Student: The target is [ribosomal protein bS18]-alanine N-acetyltransferase from Enterobacterales.

Target sequence: MTAPLAAFAITQVVLDEATLFNIAVDPAFQRRGLGRELLTHLIRELETRDVFTLWLEVRASNVAAIALYESLGFNEATIRRNYYPTAEGREDAIIMALPIG

Starting minibinder: HKKEIMFQVTKEELKELLKEGAKELYGEVSDEDVEKIFENLKKGSNSPNAEEVSKITFEALENKEKKIEGEDLTLTKFPPGKITIYALGIN

Predicted complex (target, then binder):
Amino acid sequence: MTAPLAAFAITQVVLDEATLFNIAVDPAFQRRGLGRELLTHLIRELETRDVFTLWLEVRASNVAAIALYESLGFNEATIRRNYYPTAEGREDAIIMALPIG
Amino acid sequence: HKKEIMFQVTKEELKELLKEGAKELYGEVSDEDVEKIFENLKKGSNSPNAEEVSKITFEALENKEKKIEGEDLTLTKFPPGKITIYALGIN
């Protein structure tokens, strides 16, 4: 039996830019820093492969994720107003970018 | 100990992985259902179905890991247009 997977990230690389469009940590393994660890490995791999920018989108309300991304060097690049639906209406999306290298 | 898995797939290969993962969890799935799963996967944690899609994805990736277990896994270059999947396992 193989070790159970605890986290994954899914990216797409186009030219020298990458987009992270999914990252997840299994709830049973949360609060162990796996999201940070996974992103750190991902960033190193992108650097070795001559990718110079990693992009992502995040709900403005997801303060914990934004704090994590900022701690890794992501910066806010733009805001898409009222982009995501919510139970009460809509909320903004924050587009973040990480310069690599 | 932690275990790292990295591999690259085409869009169609990822859809097949998702189909197999969904079959493991729910039985028969239509191609239309797989398209919905894939589109929601691209939305990540921002999708209203994010938890269900993540569960399907974990199942799909564990099935892929079983198929490649015993091979010497090396990281490949990021070819343009391909999807790269990174995963961590806990021993």

All structures and binding outcomes here are computed rather than measured.

Is binding lower or higher after binder edits L41→V and F78→Y? L41 touches target I10 and N22, and F78 touches target V13, L46 and R49.

Tutor: Higher, by prediction, so this mutant becomes the baseline. V41 keeps a backbone hydrogen bond to target N22 but leaves I10, while Y78 trades target L46 for a hydrogen bond to R49. Neither edit can be credited alone.

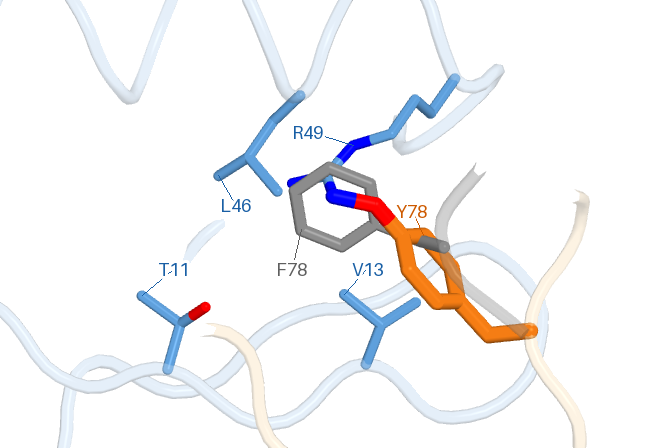
F78→Y beside target V13, L46 and R49, with the old side chain gray, the new one orange and target residues blue. Dashes in these pictures mark polar contacts in a single prediction; the description keeps to bonds found in a majority of the models.

Student: Do I83→P and I90→V leave the target more firmly bound? In the binder's second strand, I83 grazes target I10 and T11, and I90 meets target A6, F29 and L34.

Tutor: No, far less firmly in the model. The shorter valine loses target L34. Proline makes only faint contacts and, lacking a backbone NH, may disturb the strand that pairs with the target.

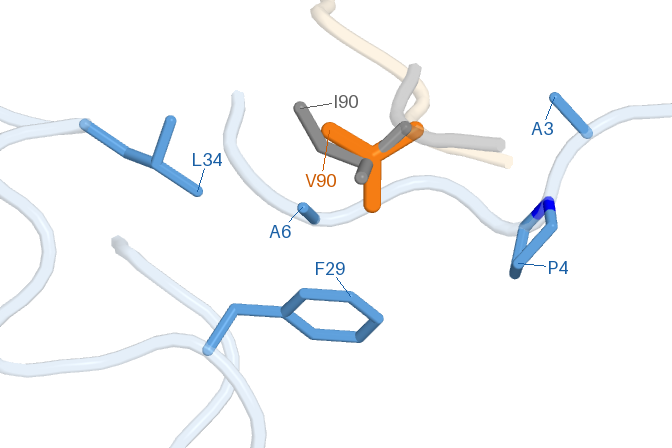
I90→V near target A6, F29 and L34.

Student: Is F58→A likely to strengthen binding? F58, in the binder's third helix, nestles among target L5 to F8 and A24 to D26.

Tutor: No, it probably weakens it greatly. Alanine only brushes target L5 and F8. This edit stands alone, and it suggests that the ring fills a largely nonpolar hollow that a methyl group cannot.

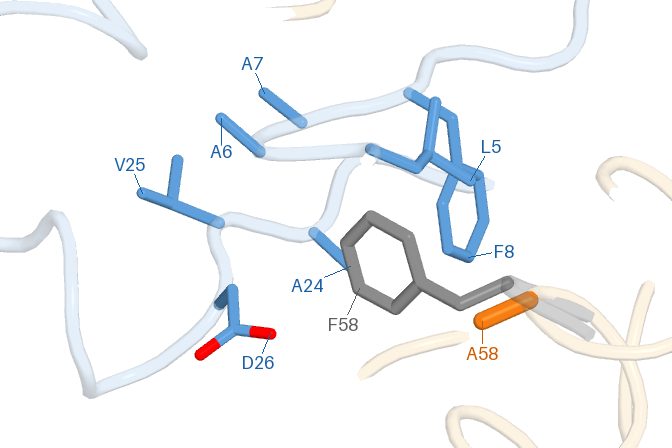
F58→A amid target L5 to F8 and A24 to D26.

Student: What's E4→I likely to do? E4, in the binder's first strand, hydrogen-bonds to target H41 and lies near target E37.

Tutor: Likely enhance binding, and the edit is kept. Isoleucine rests against target L38 and H41. Removing a repulsion between negative charges while adding nonpolar contact plausibly outweighs the lost hydrogen bond.

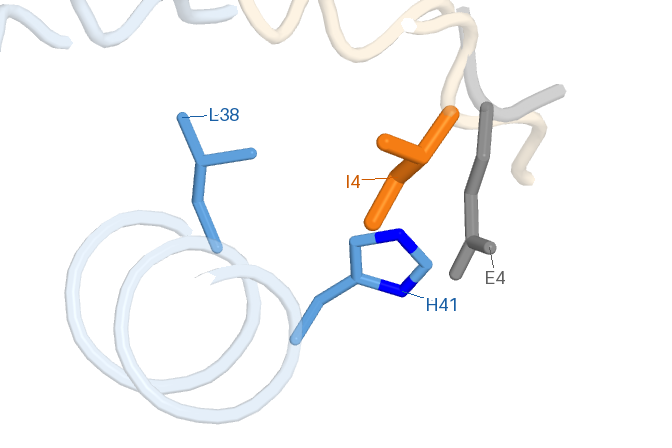
E4→I beside target L38 and H41.

Student: How would T57→W with Y86→F change the interaction? T57 touches target F8. Y86 lies against target A9, T11, H41 and L42 and hydrogen-bonds to E45 and R49.

Tutor: It is predicted to weaken sharply. W57 adds target I10, but F86 has no hydroxyl to bond with target E45 and R49. Binder G81 also loses its backbone pairing with target V13. The missing hydroxyl, the tryptophan's bulk or both could be responsible.

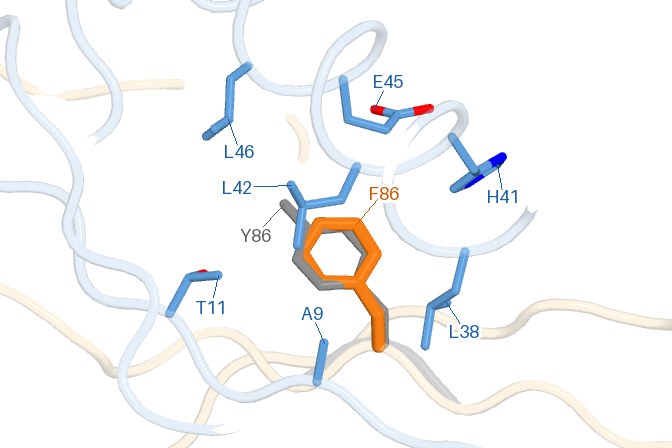
Y86→F near target A9, H41, L42 and E45.

Student: Rate F58→W with G81→A. F58 occupies its hollow around target F8, and the backbone of loop residue G81 bonds to target Q12 and V13.

Tutor: Harmful, most likely. Tryptophan keeps most of the ring's neighbours but loses target V25, and A81 has no lasting contact. The larger ring may fit less well, or the loop may need glycine's flexibility.

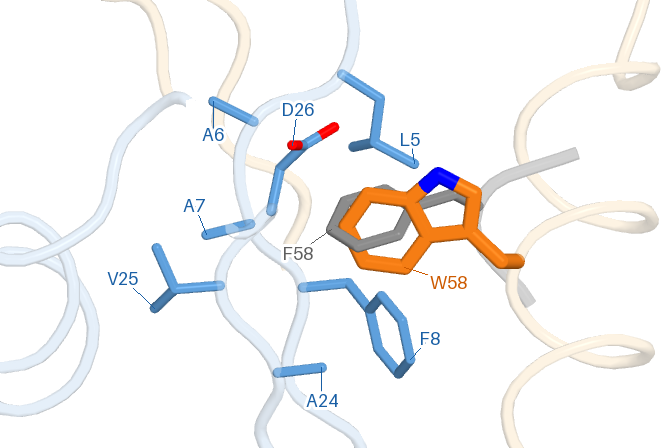
F58→W amid target L5, F8, V25 and D26.

Student: Is binding lower or higher after N91→W? This last binder residue just skims target A3 and P4.

Tutor: Neither; the prediction is essentially the same, so the baseline stays. Tryptophan leans on target A3, but contact between two chain ends may be too loose to matter.

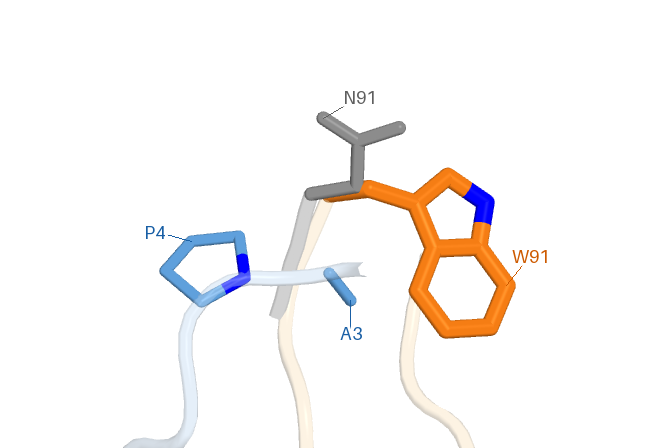
N91→W beside target A3 and P4.

Student: I'm curious whether E69→D holds the target more firmly than the baseline does. E69 sits in a binder loop against target T2.

Tutor: No, about as firmly in the model, and it is not kept. Aspartate instead hydrogen-bonds to the backbone of target M1, apparently exchanging one modest contact for another with the charge unchanged.

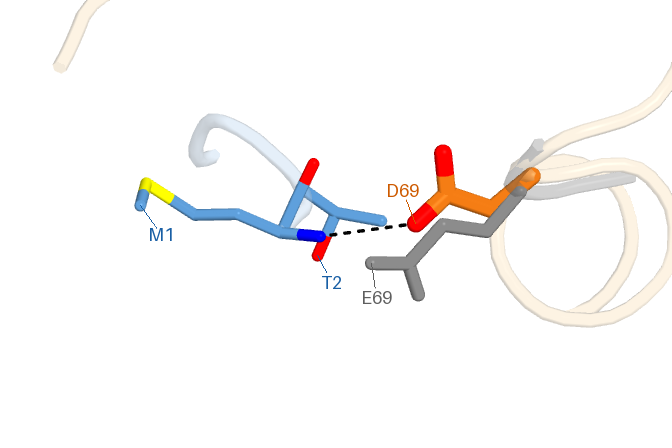
E69→D near target M1 and T2.

Student: Are E65→D and G89→Q likely to strengthen binding? E65, in the third helix, touches target T2, while G89, in the second strand, only grazes target A3 to A6.

Tutor: Yes, likely, and both join the baseline. Q89 settles against target A3, whereas D65 makes no stable contact. Replacing glycine may also steady the strand, though the two effects cannot be separated.

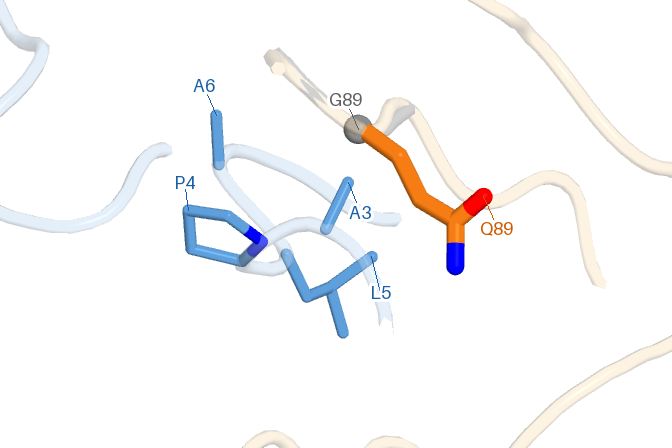
G89→Q alongside target A3 to A6.

Student: What are K42→W and F58→W likely to do? K42, in the second helix, touches target F21, and F58 fills its usual hollow.

Tutor: Likely diminish binding considerably. Both tryptophans keep the old neighbours, yet binder V41 loses its hydrogen bond to target N22, and binder N46 loses bonds to target R59 and Y84. The added bulk may nudge that region out of place.

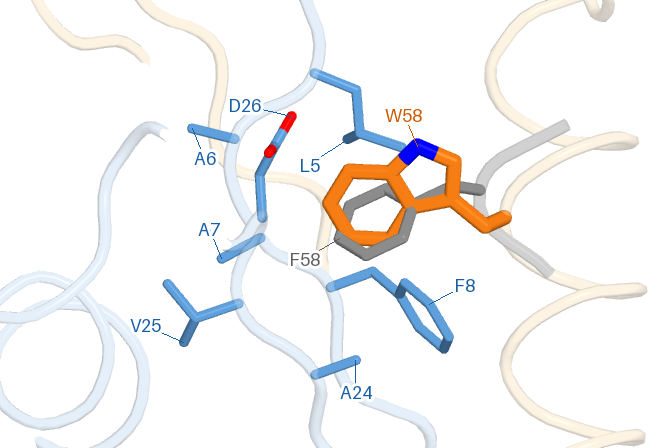
F58→W among target L5 to F8 and A24 to D26.

Student: How would I83→L with Y86→M change the interaction? I83 brushes target I10 to Q12, and Y86 spans target A9, T11, H41, L42, E45 and R49.

Tutor: It likely wouldn't change it, so neither is kept. L83 reaches target Q12 and F21. M86 loses the hydroxyl's bonds but keeps the backbone pairing with target A9 and adds L38. New nonpolar contacts may offset the losses.

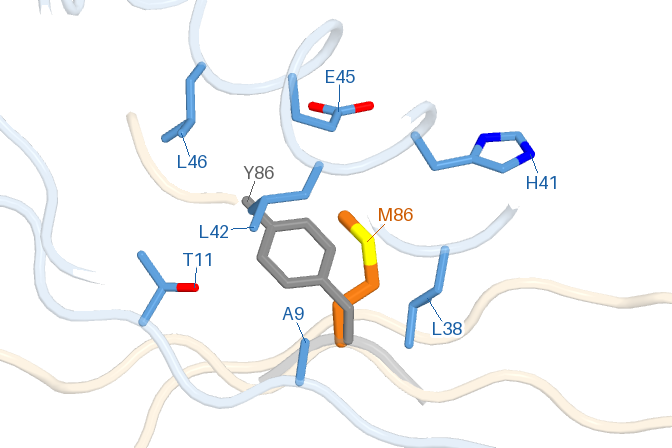
Y86→M near target L38, H41, L42 and E45.

Student: Rate D65→L with A87→L. D65 has no regular partner, and A87 lightly touches target L5, A7 and F8.

Tutor: Beneficial, most likely, and this is the new baseline. L87 presses against target L5, L65 skims target A3, and binder Q89 gains a hydrogen bond to that alanine's backbone. Nonpolar side chains may suit this uncharged stretch near the target's N-terminus.

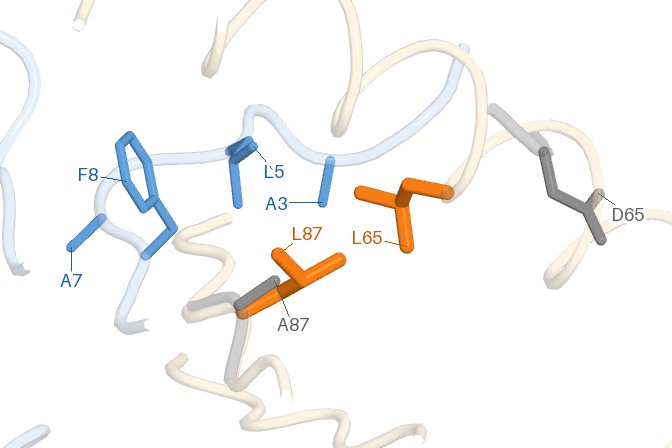
A87→L and D65→L near target A3, L5, A7 and F8.

Student: Is binding lower or higher after F58→M and L61→E? F58 sits in its hollow, and L61, a helical turn away, also touches target F8.

Tutor: Much lower, as predicted. Neither new residue holds any consistent contact with the target. Removing the ring while placing a charge by a nonpolar patch probably undermines how this helix docks.

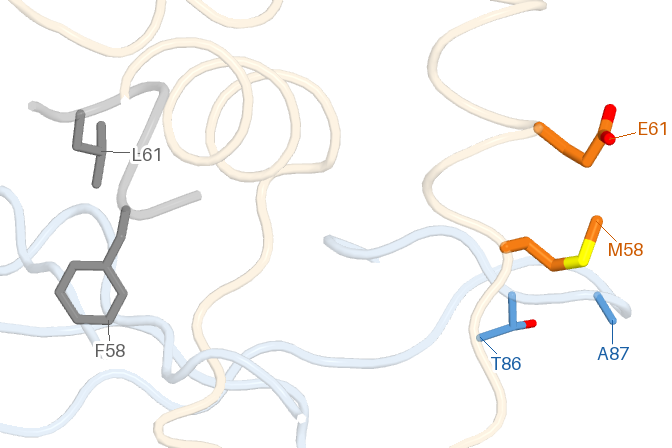
F58→M and L61→E with target T86 and A87, the old binder laid onto the new pose.

Student: Do K2→S and E62→K leave the target more firmly bound? K2 touches target L34 and forms a salt bridge with E37, while E62 rests on target L5.

Tutor: No, just as firmly by prediction, so the baseline stands. S2 hydrogen-bonds to target E37, and K62 still meets target L5. Neither original charge seems essential, although opposing effects could cancel.

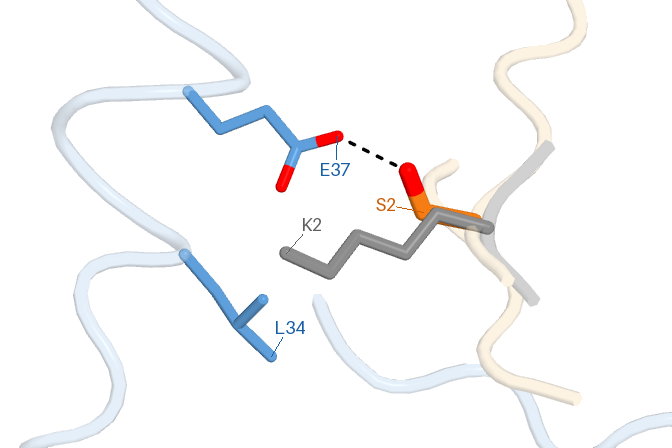
K2→S beside target L34 and E37.

Student: Are the reversions Y78→F and L87→A likely to strengthen binding? In this baseline Y78 has no steady hold on the target, and L87 touches target L5.

Tutor: Yes, likely, and both are carried forward. F78 tucks among target V13, L46, R49 and V51, a mostly nonpolar site that may prefer a ring without a hydroxyl. A87 only grazes target L5, which binder L65 now contacts. So an edit in a favorable pair need not be helpful itself.

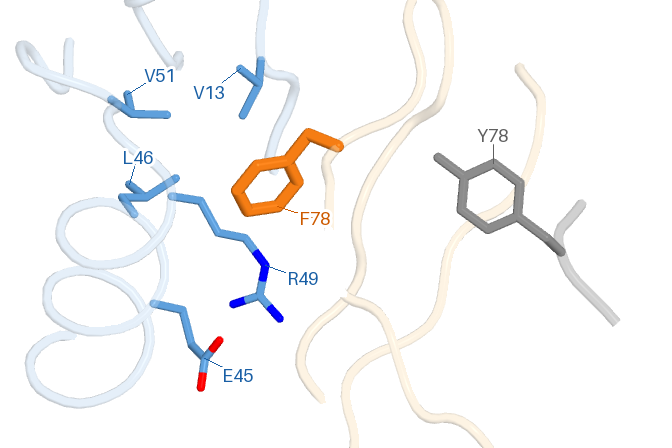
Y78→F among target V13, L46, R49 and V51, the old binder laid onto the new pose.

Student: What are F58→L and I83→S likely to do? F58 bridges target L5 to F8 and A24 to D26, while I83 skims target I10 to Q12.

Tutor: Likely diminish binding a great deal. Leucine retains target L5, F8 and D26 but loses the rest, and S83 remains peripheral. Incomplete filling of the hollow is a plausible cause, though serine may contribute.

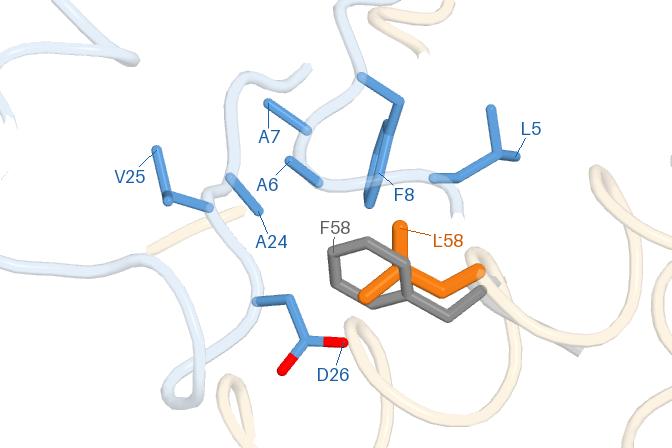
F58→L amid target L5, F8, A24 and D26.

Student: How would F58→G alone, at that same hollow, change the interaction?

Tutor: It would be expected to weaken it. Glycine scarcely reaches target L5 and F8, presumably leaving the hollow empty. The drop is less severe than with alanine, but the baselines differ and the contacts don't explain the gap.

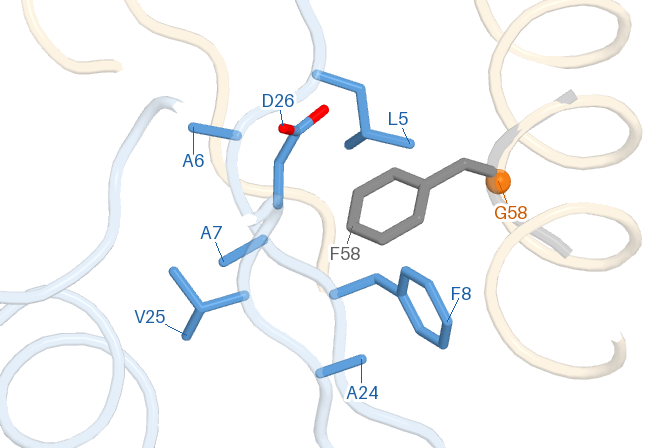
F58→G amid target L5 to F8 and A24 to D26.

Student: Rate L65→A with K82→H. L65 lies against target L5, and loop residue K82 brushes target Q12.

Tutor: Harmful, most likely. A65 loses its hold, H82 only skims target Q12 and V13, and binder F78 slips from target V13. Either lost nonpolar contact or a shifted loop could account for it.

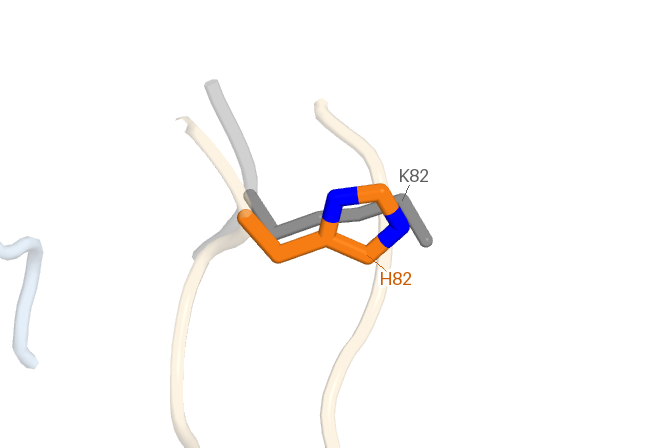
K82→H, with no target residue close enough to be drawn.

Student: Is binding lower or higher after V41→S and S45→P? V41's backbone bonds to target N22, and loop residue S45 grazes target N22, R59 and N62.

Tutor: Lower, according to the prediction. S41 keeps that bond and P45 faintly touches target N22 and I23, so local contacts explain little. Binder F78 loses target L46 and V51, perhaps reflecting a wider shift.

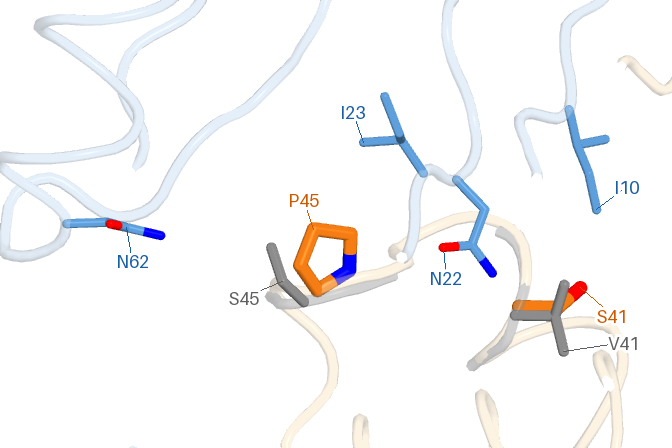
V41→S and S45→P near target I10, N22, I23 and N62.

Student: Which design is best overall?

Tutor: The current baseline, predicted to bind far better than the start. It carries E4→I, L41→V, E65→L and G89→Q.

Final sequence: HKKIIMFQVTKEELKELLKEGAKELYGEVSDEDVEKIFENVKKGSNSPNAEEVSKITFEALENKLKKIEGEDLTLTKFPPGKITIYALQIN

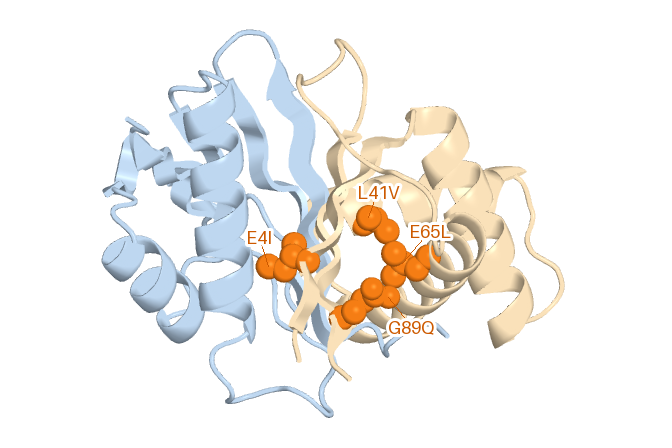
The final complex, with the target pale blue, the binder pale orange and side chains that differ from the start as orange spheres.

Student: What does this target want from a binder?

Tutor: The predictions favor a binder strand whose residues 84, 86, 88 and 90 pair backbone to backbone with the target between P4 and T11. Beside it, they favor phenylalanine at binder position 58: every mutant replacing it fares worse, whether the replacement is smaller or larger.

They also favor isoleucine over an acid at binder position 4, near target E37, L38 and H41. With less certainty, since the edits come in pairs, they favor binder leucines at 61 and 65, phenylalanine at 78, glutamine at 89 and isoleucine at 90. Tyrosine suits binder position 86, though methionine is tolerated alongside L83. Binder positions 2, 62, 69 and 91 accept the changes tried.

The paired results also suggest avoiding a charge at binder position 61, tryptophan at 42 or 57, proline at 45 or 83, and the loss of glycine at 81.